# Designing an antibody Fv against a response regulatory domain-containing protein

The target is a response regulatory domain-containing protein from Pseudomonadota: MLKAVIVDGNAVSRSMLGTVLADGSYEVVGATHTSALGYGLAIKHRPHVICIAREQVEDGNNVVEQLRAELPKTLIFLVSGTLDAQAVQSAAARGVHGFIVKPFKADTVLKTIRNTVIAFVKKQQASAAKPD

The starting Fv, with its heavy chain (HC) and light chain (LC) each numbered sequentially: VH: EVQLVQSGAEVKKPGSSVKVSCKASGGILFEYIFSWVRQAPGQGLEWMGVIIVVIGTTNYAQKFQGRVTITADESTSTAYMELSSLRSEDTAVYYCARRHVLGDDVHYWGQGTLVTVSS VL: NFMLTQPHSVSESPGKTVTISCTRSSGSISGNLLQWYQQRPGSAPTTVIYEGSRRPSGVPDRFSGSIDSSSNSASLTISGLKTEDEADYYCQSRDGSLSYWVFGGGTKLTVL

The two are predicted to dock like this:
């Protein structure tokens, strides 16, 4: 079962995303409202995915960089009501793997996560195995 | 926690095929990587091949290329290994092992399936 | 392509410490690609160390793993040895992809 952590200062958004992920057979192992508490949950639970609201990504605590250093196989999703090209480019440069747009459409969220997993796995296939 | 349950022991004649199943209870199969490993009596572990379910990629050890087929059925959460043209030296316990494509690189093993090839 | 070489057998008394080596023949050994499995007689293998030094939930902390880059080897160390630790131990690594495994030949641990 895939484990997820949610970091969002907005309690309604946090609860709604938690429901979408649970309906998608993700175990939400923690949910919190600050990037510092979110990092602590991630270190504790070592989730497969972490969804972080843009406000917590951009709060100056460098949570993305910390997660990339300590949990290189955890996928990081930025969650926002709006995504412009510059915000996407900036977050991707920091190491964010995917983007979830509010308001949540359950099938869209789950497809975004699946496509991001596929992309991650394809990158890891850097060289073919040589049997012998 | 996800458990791997393999199909029961089989007795086969030389030249036939065997298909061993590995059911992953309580999990989403597409996030898994399954490896198949065998162990002949008194011998070490021998890797046979792998399936990366989420991208549908398989890879087989050179020794088994052409005789082994590894597949997965997401609807039943079951991986399969089929070995054809069986010989007596294929007598072994066959294991499946799985990990997630994300997170910790820890493998969990099925209980094993004894396949005996005798005339 | 590379090989992983393990001693064929090791033995030690209960309560003592044993170390099992795993030497890589070519290319640098990488802990993040290296696993240790325990196999008791008649049982399936179980993971005791992954990513060179990490323990799965339920594995006692007397099991530890380390990498020695100068000898290009990994080590499994079992302290406070118990008779239940008598088993075969295998190291295993990948070539950096998700798609290719190499096993060591296995080490029989006897607890006297």
């Amino acid at each position: 079962m895939l484990k997820a952590v949610i970091v969002d200062g907005n309690a309604v958004s946090r609860s709604m995303l938690g429901t979408v992920l649970a309906d998608g057979s993700y175990e939400v192992v923690g949910a919190t409202h600050t990037s510092a508490l979110g990092y602590g949950l991630a270190i504790k639970h070592r989730p497969h995915v972490i969804c972080i609201a843009r406000e917590q990504v951009e709060d100056g605590n460098n949570v993305v960089e910390q997660l990339r250093a300590e949990l290189p196989k955890t996928l990081i999703f930025l969650v926002s009501g709006t995504l412009d090209a510059q915000a996407v480019q900036s977050a991707a440069a920091r190491g964010v793997h995917g983007f979830i747009v509010k308001p949540f459409k359950a099938d869209t969220v789950l497809k975004t996560i699946r496509n991001t997993v596929i992309a991650f796995v394809k990158k890891q296939q850097a060289s073919a195995a040589k049997p012998d | 926690e996800v458990q791997l349950v393999q199909s029961g022991a089989e007795v086969k004649k030389p030249g036939s095929s065997v298909k061993v199943s590995c059911k992953a209870s309580g999990g989403i199969l597409f996030e898994y990587i399954f490896s198949w490993v065998r162990q002949a009596p008194g011998q070490g572990l021998e890797w046979m091949g792998v399936i990366i379910v989420v991208i549908g990629t398989t890879n087989y050890a050179q020794k088994f290329q052409g005789r082994v087929t590894i597949t997965a059925d997401e609807s039943t959460s079951t991986a399969y290994m089929e070995l054809s043209s069986l010989r007596s030296e294929d007598t072994a316990v066959y294991y499946c092992a799985r990990r997630h494509v994300l997170g910790d690189d820890v493998h969990y093993w099925g209980q094993g399936t004894l396949v005996t090839v005798s005339s | 392509n590379f090989m992983l070489t393990q001693p064929h057998s090791v033995s030690e008394s209960p309560g003592k410490t044993v170390t099992i080596s795993c030497t890589r023949s070519s290319g640098s050994i990488s802990g993040n690609l290296l696993q240790w499995y325990q196999q008791r007689p008649g049982s399936a293998p179980t993971t005791v160390i992954y990513e060179g030094s990490r323990r799965p939930s339920g594995v006692p902390d007397r099991f530890s793993g380390s990498i020695d880059s100068s000898s290009n080897s990994a080590s499994l160390t079992i302290s406070g040895l118990k008779t239940e630790d008598e088993a075969d131990y295998y190291c295993q690594s990948r070539d950096g992809s998700l798609s290719y495994w190499v096993f060591g030949g296995g080490t029989k641990l006897t607890v006297l």

All structures and effects on binding described here are computed predictions, not laboratory measurements.

## The LC CDR3 edge

Step 1 changes LC S99→T, and the variant scores about level with the starting design. The serine hydrogen-bonds to Q125 on a target helix, whereas threonine only grazes it. A salt bridge between HC D105 and target K73 also disappears. Neither loss registers as a clear cost, and the starting design remains the reference, the best design so far, on which each new change is made.

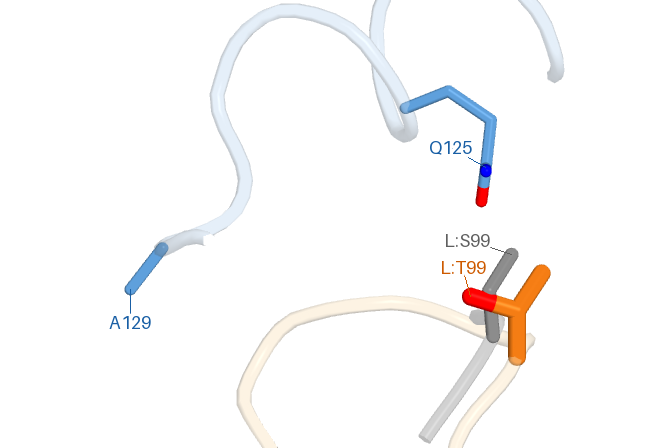
LC S99→T beside target Q125 and A129, with the old side chain in gray, the new one in orange and target residues in blue. Dashes in these pictures mark polar contacts in a single prediction; the discussion ignores those that don't recur across predictions.

## The HC CDR3 loop

Step 2, HC G103→F, is predicted to bind worse. The glycine forms a main-chain hydrogen bond with the backbone of K73, in a target loop. Phenylalanine instead lies against target P47, H48, K73 and T74. Although HC CDR1 gains contacts, HC L102 loses target H48 and HC D104 loses its salt bridge to target R46. Making room for a side chain probably disturbs the loop's fit, and the glycine stays.

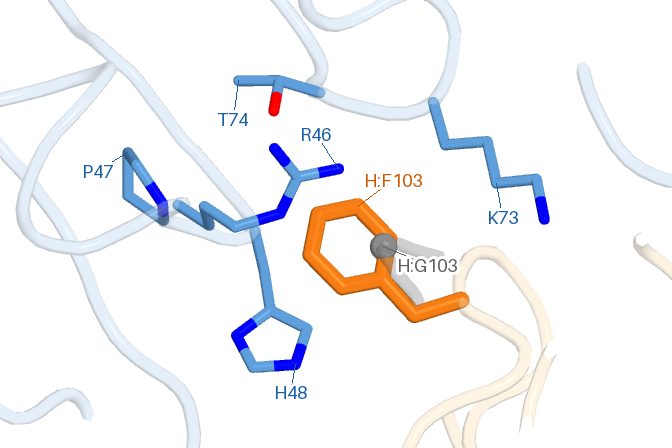
HC G103→F with target R46, P47, H48, K73 and T74.

Step 3 combines HC V101→Y with HC D104→Q and scores far below the reference. Before the changes, the valine rests on target V121 and the aspartate pairs with target R46. The variant cannot be placed reliably, so its contacts are unknown. Crowding by the larger ring and loss of the negative charge are both plausible causes. Neither change is kept.

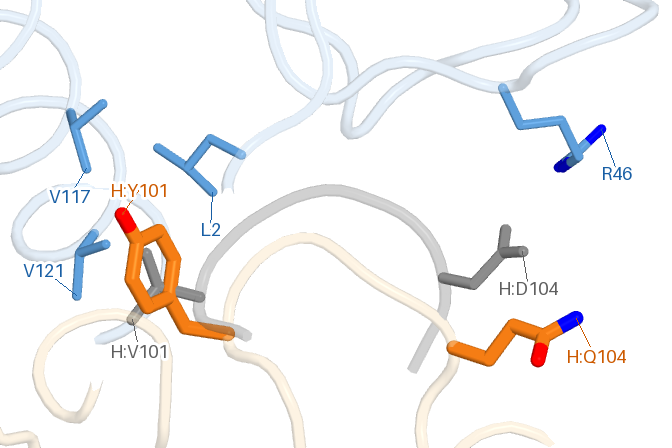
HC V101→Y and HC D104→Q with target L2, R46, V117 and V121.

In step 4, HC G103→D and LC R54→Y together are predicted to destabilize the complex. The aspartate hydrogen-bonds to target H48 in place of the backbone bond to target K73, while HC H100 loses its packing with that histidine and HC D105 its bridge to that lysine. In LC CDR2, tyrosine removes a positive charge close to target R46 but finds no lasting contact. The lost backbone bond echoes step 2, though either change could be responsible, and both are dropped.

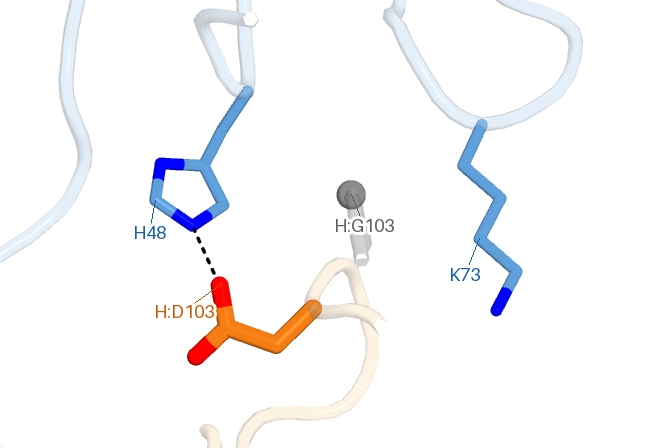
HC G103→D beside target H48 and K73.

Step 5, HC L102→I, is predicted to bind better. Isoleucine keeps the leucine's contacts with target H48, L75 and F120 and also reaches target L2. Elsewhere, HC F30 gains target V117. The two isomers differ in where they branch, so the gain probably reflects a closer fit to this largely hydrophobic patch. This variant becomes the reference.

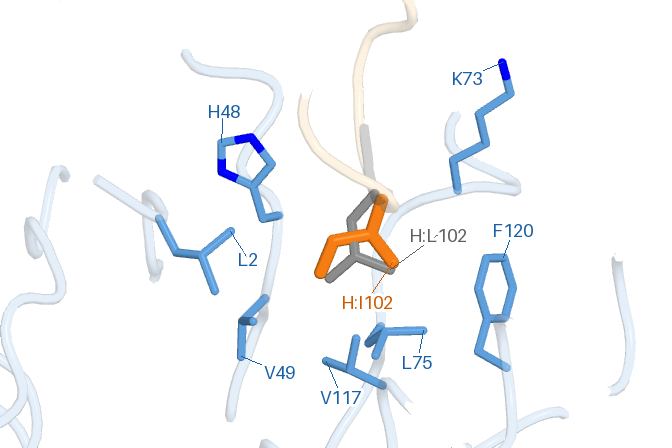
HC L102→I among target L2, H48, L75, V117 and F120.

## The loops along the target's C-terminal helix

Step 6 introduces LC L98→W, which scores below the reference. Leucine lies against target Q124 and Q125, but tryptophan only brushes the latter. LC S97 gains a backbone hydrogen bond to target Q125, yet HC F30 loses target V117 and HC G103 loses its bond to target K73. These more distant losses suggest that the bulky ring shifts how the Fv sits. Leucine is retained.

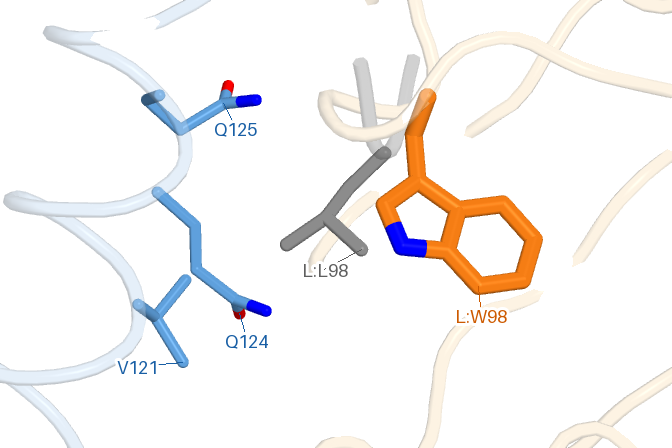
LC L98→W beside target V121, Q124 and Q125.

Step 7 pairs HC E31→Y with LC D95→T and is predicted to stabilize the complex. The glutamate, in HC CDR1, contacts only target L2. Tyrosine spans target L2, R114 and V117 and hydrogen-bonds to target Y26, as suits a ring with a polar tip on a partly nonpolar surface. New hydrogen bonds link HC G26 to target M1 and HC T57 to target Q125, while HC F30 trades target V117 for I118.

LC position 95 has no persistent target contact before or after, which makes tyrosine the likelier contributor, although the pair does not isolate it. Both changes enter the reference.

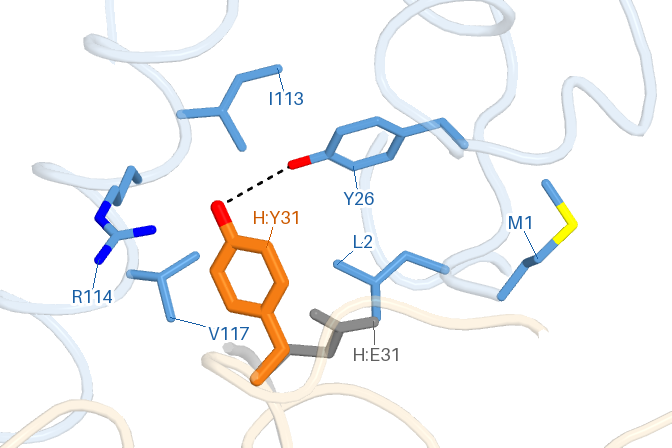
HC E31→Y with target L2, Y26, R114 and V117.

Step 8, HC Y31→K with HC I52→V, is predicted to bind far worse. Lysine retains only target L2, giving up the ring's other contacts and its hydrogen bond. HC G26 loses target M1, and HC F30 loses target I118. In HC CDR2, either residue at position 52 merely skims target V121. Lost packing and a positive charge near target R114 may explain the drop, but the smaller valine could also matter. The reference is unchanged.

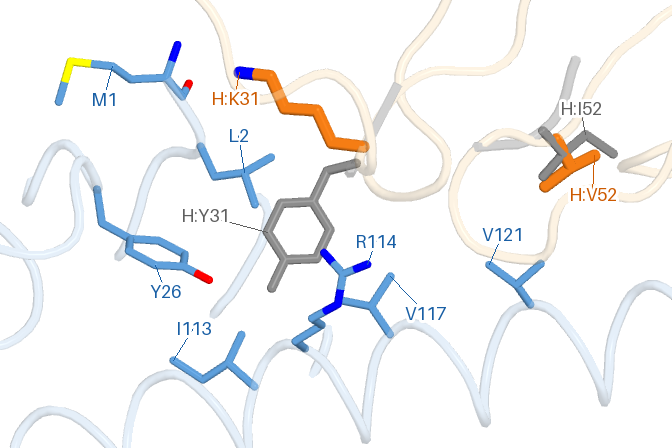
HC Y31→K and HC I52→V with target L2, Y26, R114, V117 and V121.

## Around target R46 and K73

In step 9, HC D104→N and LC N32→D score below the reference. Asparagine resembles aspartate in shape but is neutral, and it keeps neither the salt bridge nor the packing with target R46. LC position 32, in CDR1, stays at the fringe of target K73 despite its new negative charge. The lost ion pair is the more evident explanation, and neither change is carried forward.

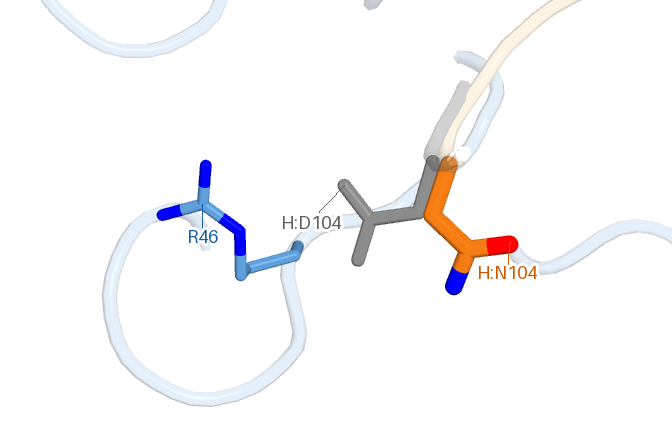
HC D104→N beside target R46.

Step 10 makes HC I102→E and HC G103→R, which are predicted to destabilize the complex severely. In the reference, the isoleucine nestles among target H48, L75, V117 and F120, and the glycine bonds to the backbone of target K73. No dependable binding arrangement emerges for the variant. Burying a carboxylate in a hydrophobic patch is generally costly, and arginine may both crowd the loop and repel the target lysine. Both changes are discarded.

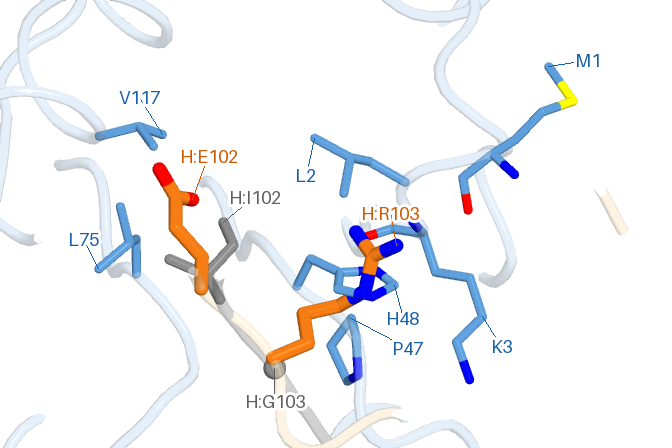
HC I102→E and HC G103→R overlaid on the reference pose, with target L2, H48, L75 and V117.

Step 11, HC D104→E alone, is predicted to bind worse. Glutamate preserves both the packing and the salt bridge with target R46, so the contacts do not explain the result. Its longer, more flexible side chain may cost more to hold in place. Charge alone appears insufficient here, and aspartate stays.

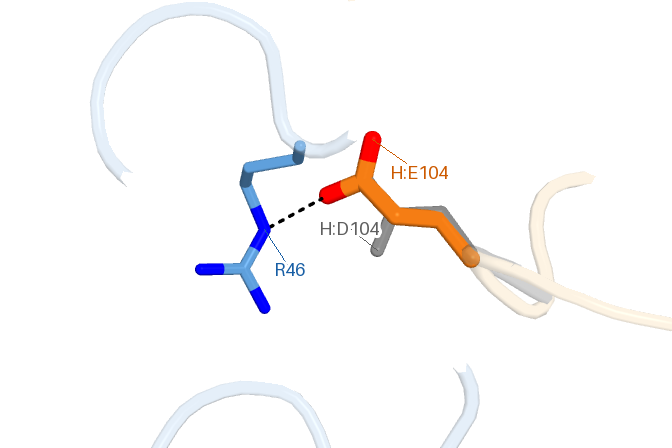
HC D104→E beside target R46.

## HC CDR2 and neighboring loops

Step 12 combines HC V54→A with HC T57→E and scores above the reference. Valine sits against target I118 and V121, whereas alanine makes only glancing contact with target V117 and I118. Glutamate maintains the threonine's hydrogen bond to target Q125.

Around them, HC F30 gains packing with target V117, HC Y31 with target Y26 and HC I52 with target Q125, while HC G26 loses target M1 and HC I102 loses target V117. A smaller residue may let its neighbors settle against the helix, but the two changes cannot be credited separately. Both join the reference.

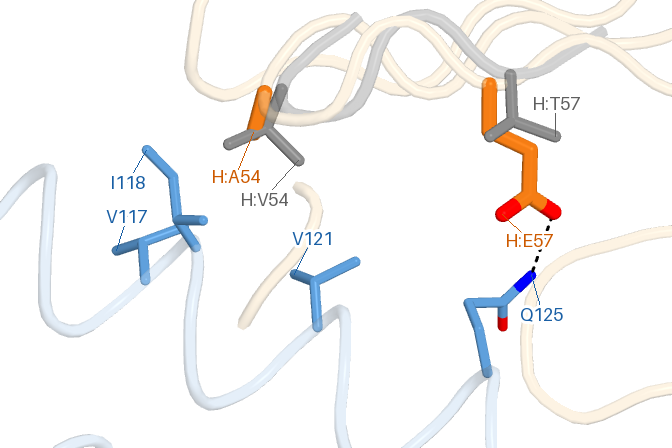
HC V54→A and HC T57→E with target V117, I118, V121 and Q125.

Step 13, HC Y31→M with LC R54→E, is predicted to bind about as well as the reference. Methionine keeps target L2 and V117 and adds R114, but lacks the tyrosine's packing and hydrogen bond with target Y26. The LC glutamate removes a like charge near target R46 without pairing with it. HC D104 gains a bridge to target K73, while HC H100 loses its hydrogen bond to target H48. Gains and losses may cancel, and the reference stands.

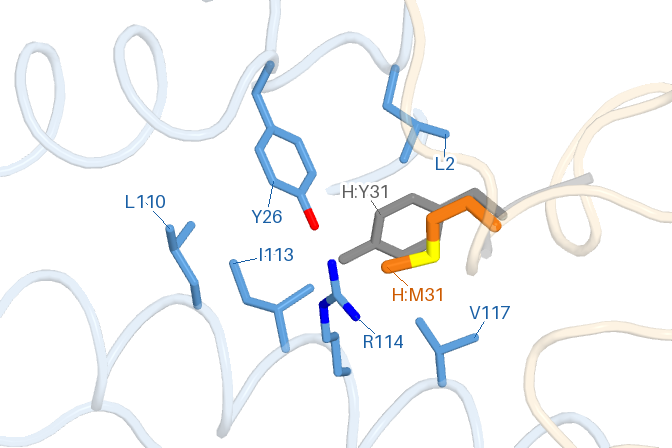
HC Y31→M with target L2, Y26, R114 and V117.

Step 14 joins HC I55→Y to HC G103→H and scores far below the reference. Tyrosine covers target I118, V121 and K122, just as isoleucine does. Histidine leans on target H48 but lacks the backbone bond to target K73. HC Y31 also loses its packing with target Y26, and HC E57 its bond to target Q125. The result fits the other glycine replacements, though the tyrosine's bulk may contribute. Neither change is adopted.

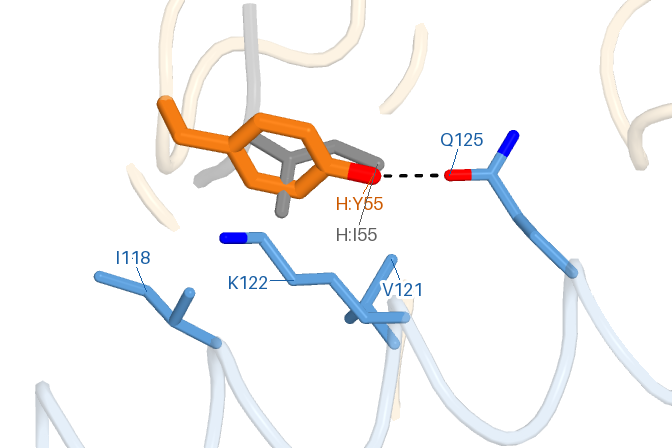
HC I55→Y beside target I118, V121, K122 and Q125.

## The interface as a whole

The best design is the reference from step 12, carrying HC E31→Y, V54→A, T57→E and L102→I, plus LC D95→T. It scores far above the starting design, and its interface is predicted with confidence.

Its sequence is: VH: EVQLVQSGAEVKKPGSSVKVSCKASGGILFYYIFSWVRQAPGQGLEWMGVIIVAIGETNYAQKFQGRVTITADESTSTAYMELSSLRSEDTAVYYCARRHVIGDDVHYWGQGTLVTVSS VL: NFMLTQPHSVSESPGKTVTISCTRSSGSISGNLLQWYQQRPGSAPTTVIYEGSRRPSGVPDRFSGSIDSSSNSASLTISGLKTEDEADYYCQSRTGSLSYWVFGGGTKLTVL

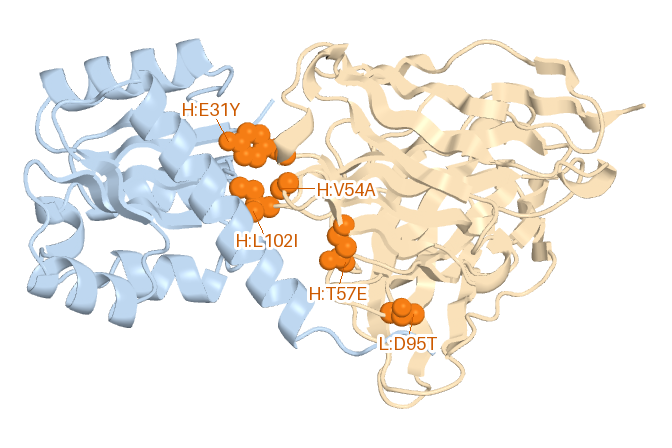
The final complex, with the target in pale blue, the binder in pale orange and side chains that differ from the start as orange spheres.

The predictions favor a closely fitted HC CDR3: isoleucine at 102 against target H48, L75 and F120, glycine at 103 for the backbone bond to target K73, and aspartate at 104 opposite target R46. Single changes support each of these preferences.

Evidence elsewhere comes mostly from paired changes and modelled contacts. HC position 31 appears to suit a large, uncharged side chain, tyrosine or possibly methionine, across target L2 and V117. Hydrophobic HC F30, I55 and V101 cover the target helix around V117, I118 and V121. A small residue at HC 54 is favored together with glutamate at HC 57, which joins LC CDR3 in hydrogen-bonding to target Q125.

The predictions argue against replacing HC G103, lengthening HC D104 or placing tryptophan at LC 98. Less directly, they disfavor neutralizing HC D104, putting charge at HC 31 or 102, and adding a large ring at HC 101.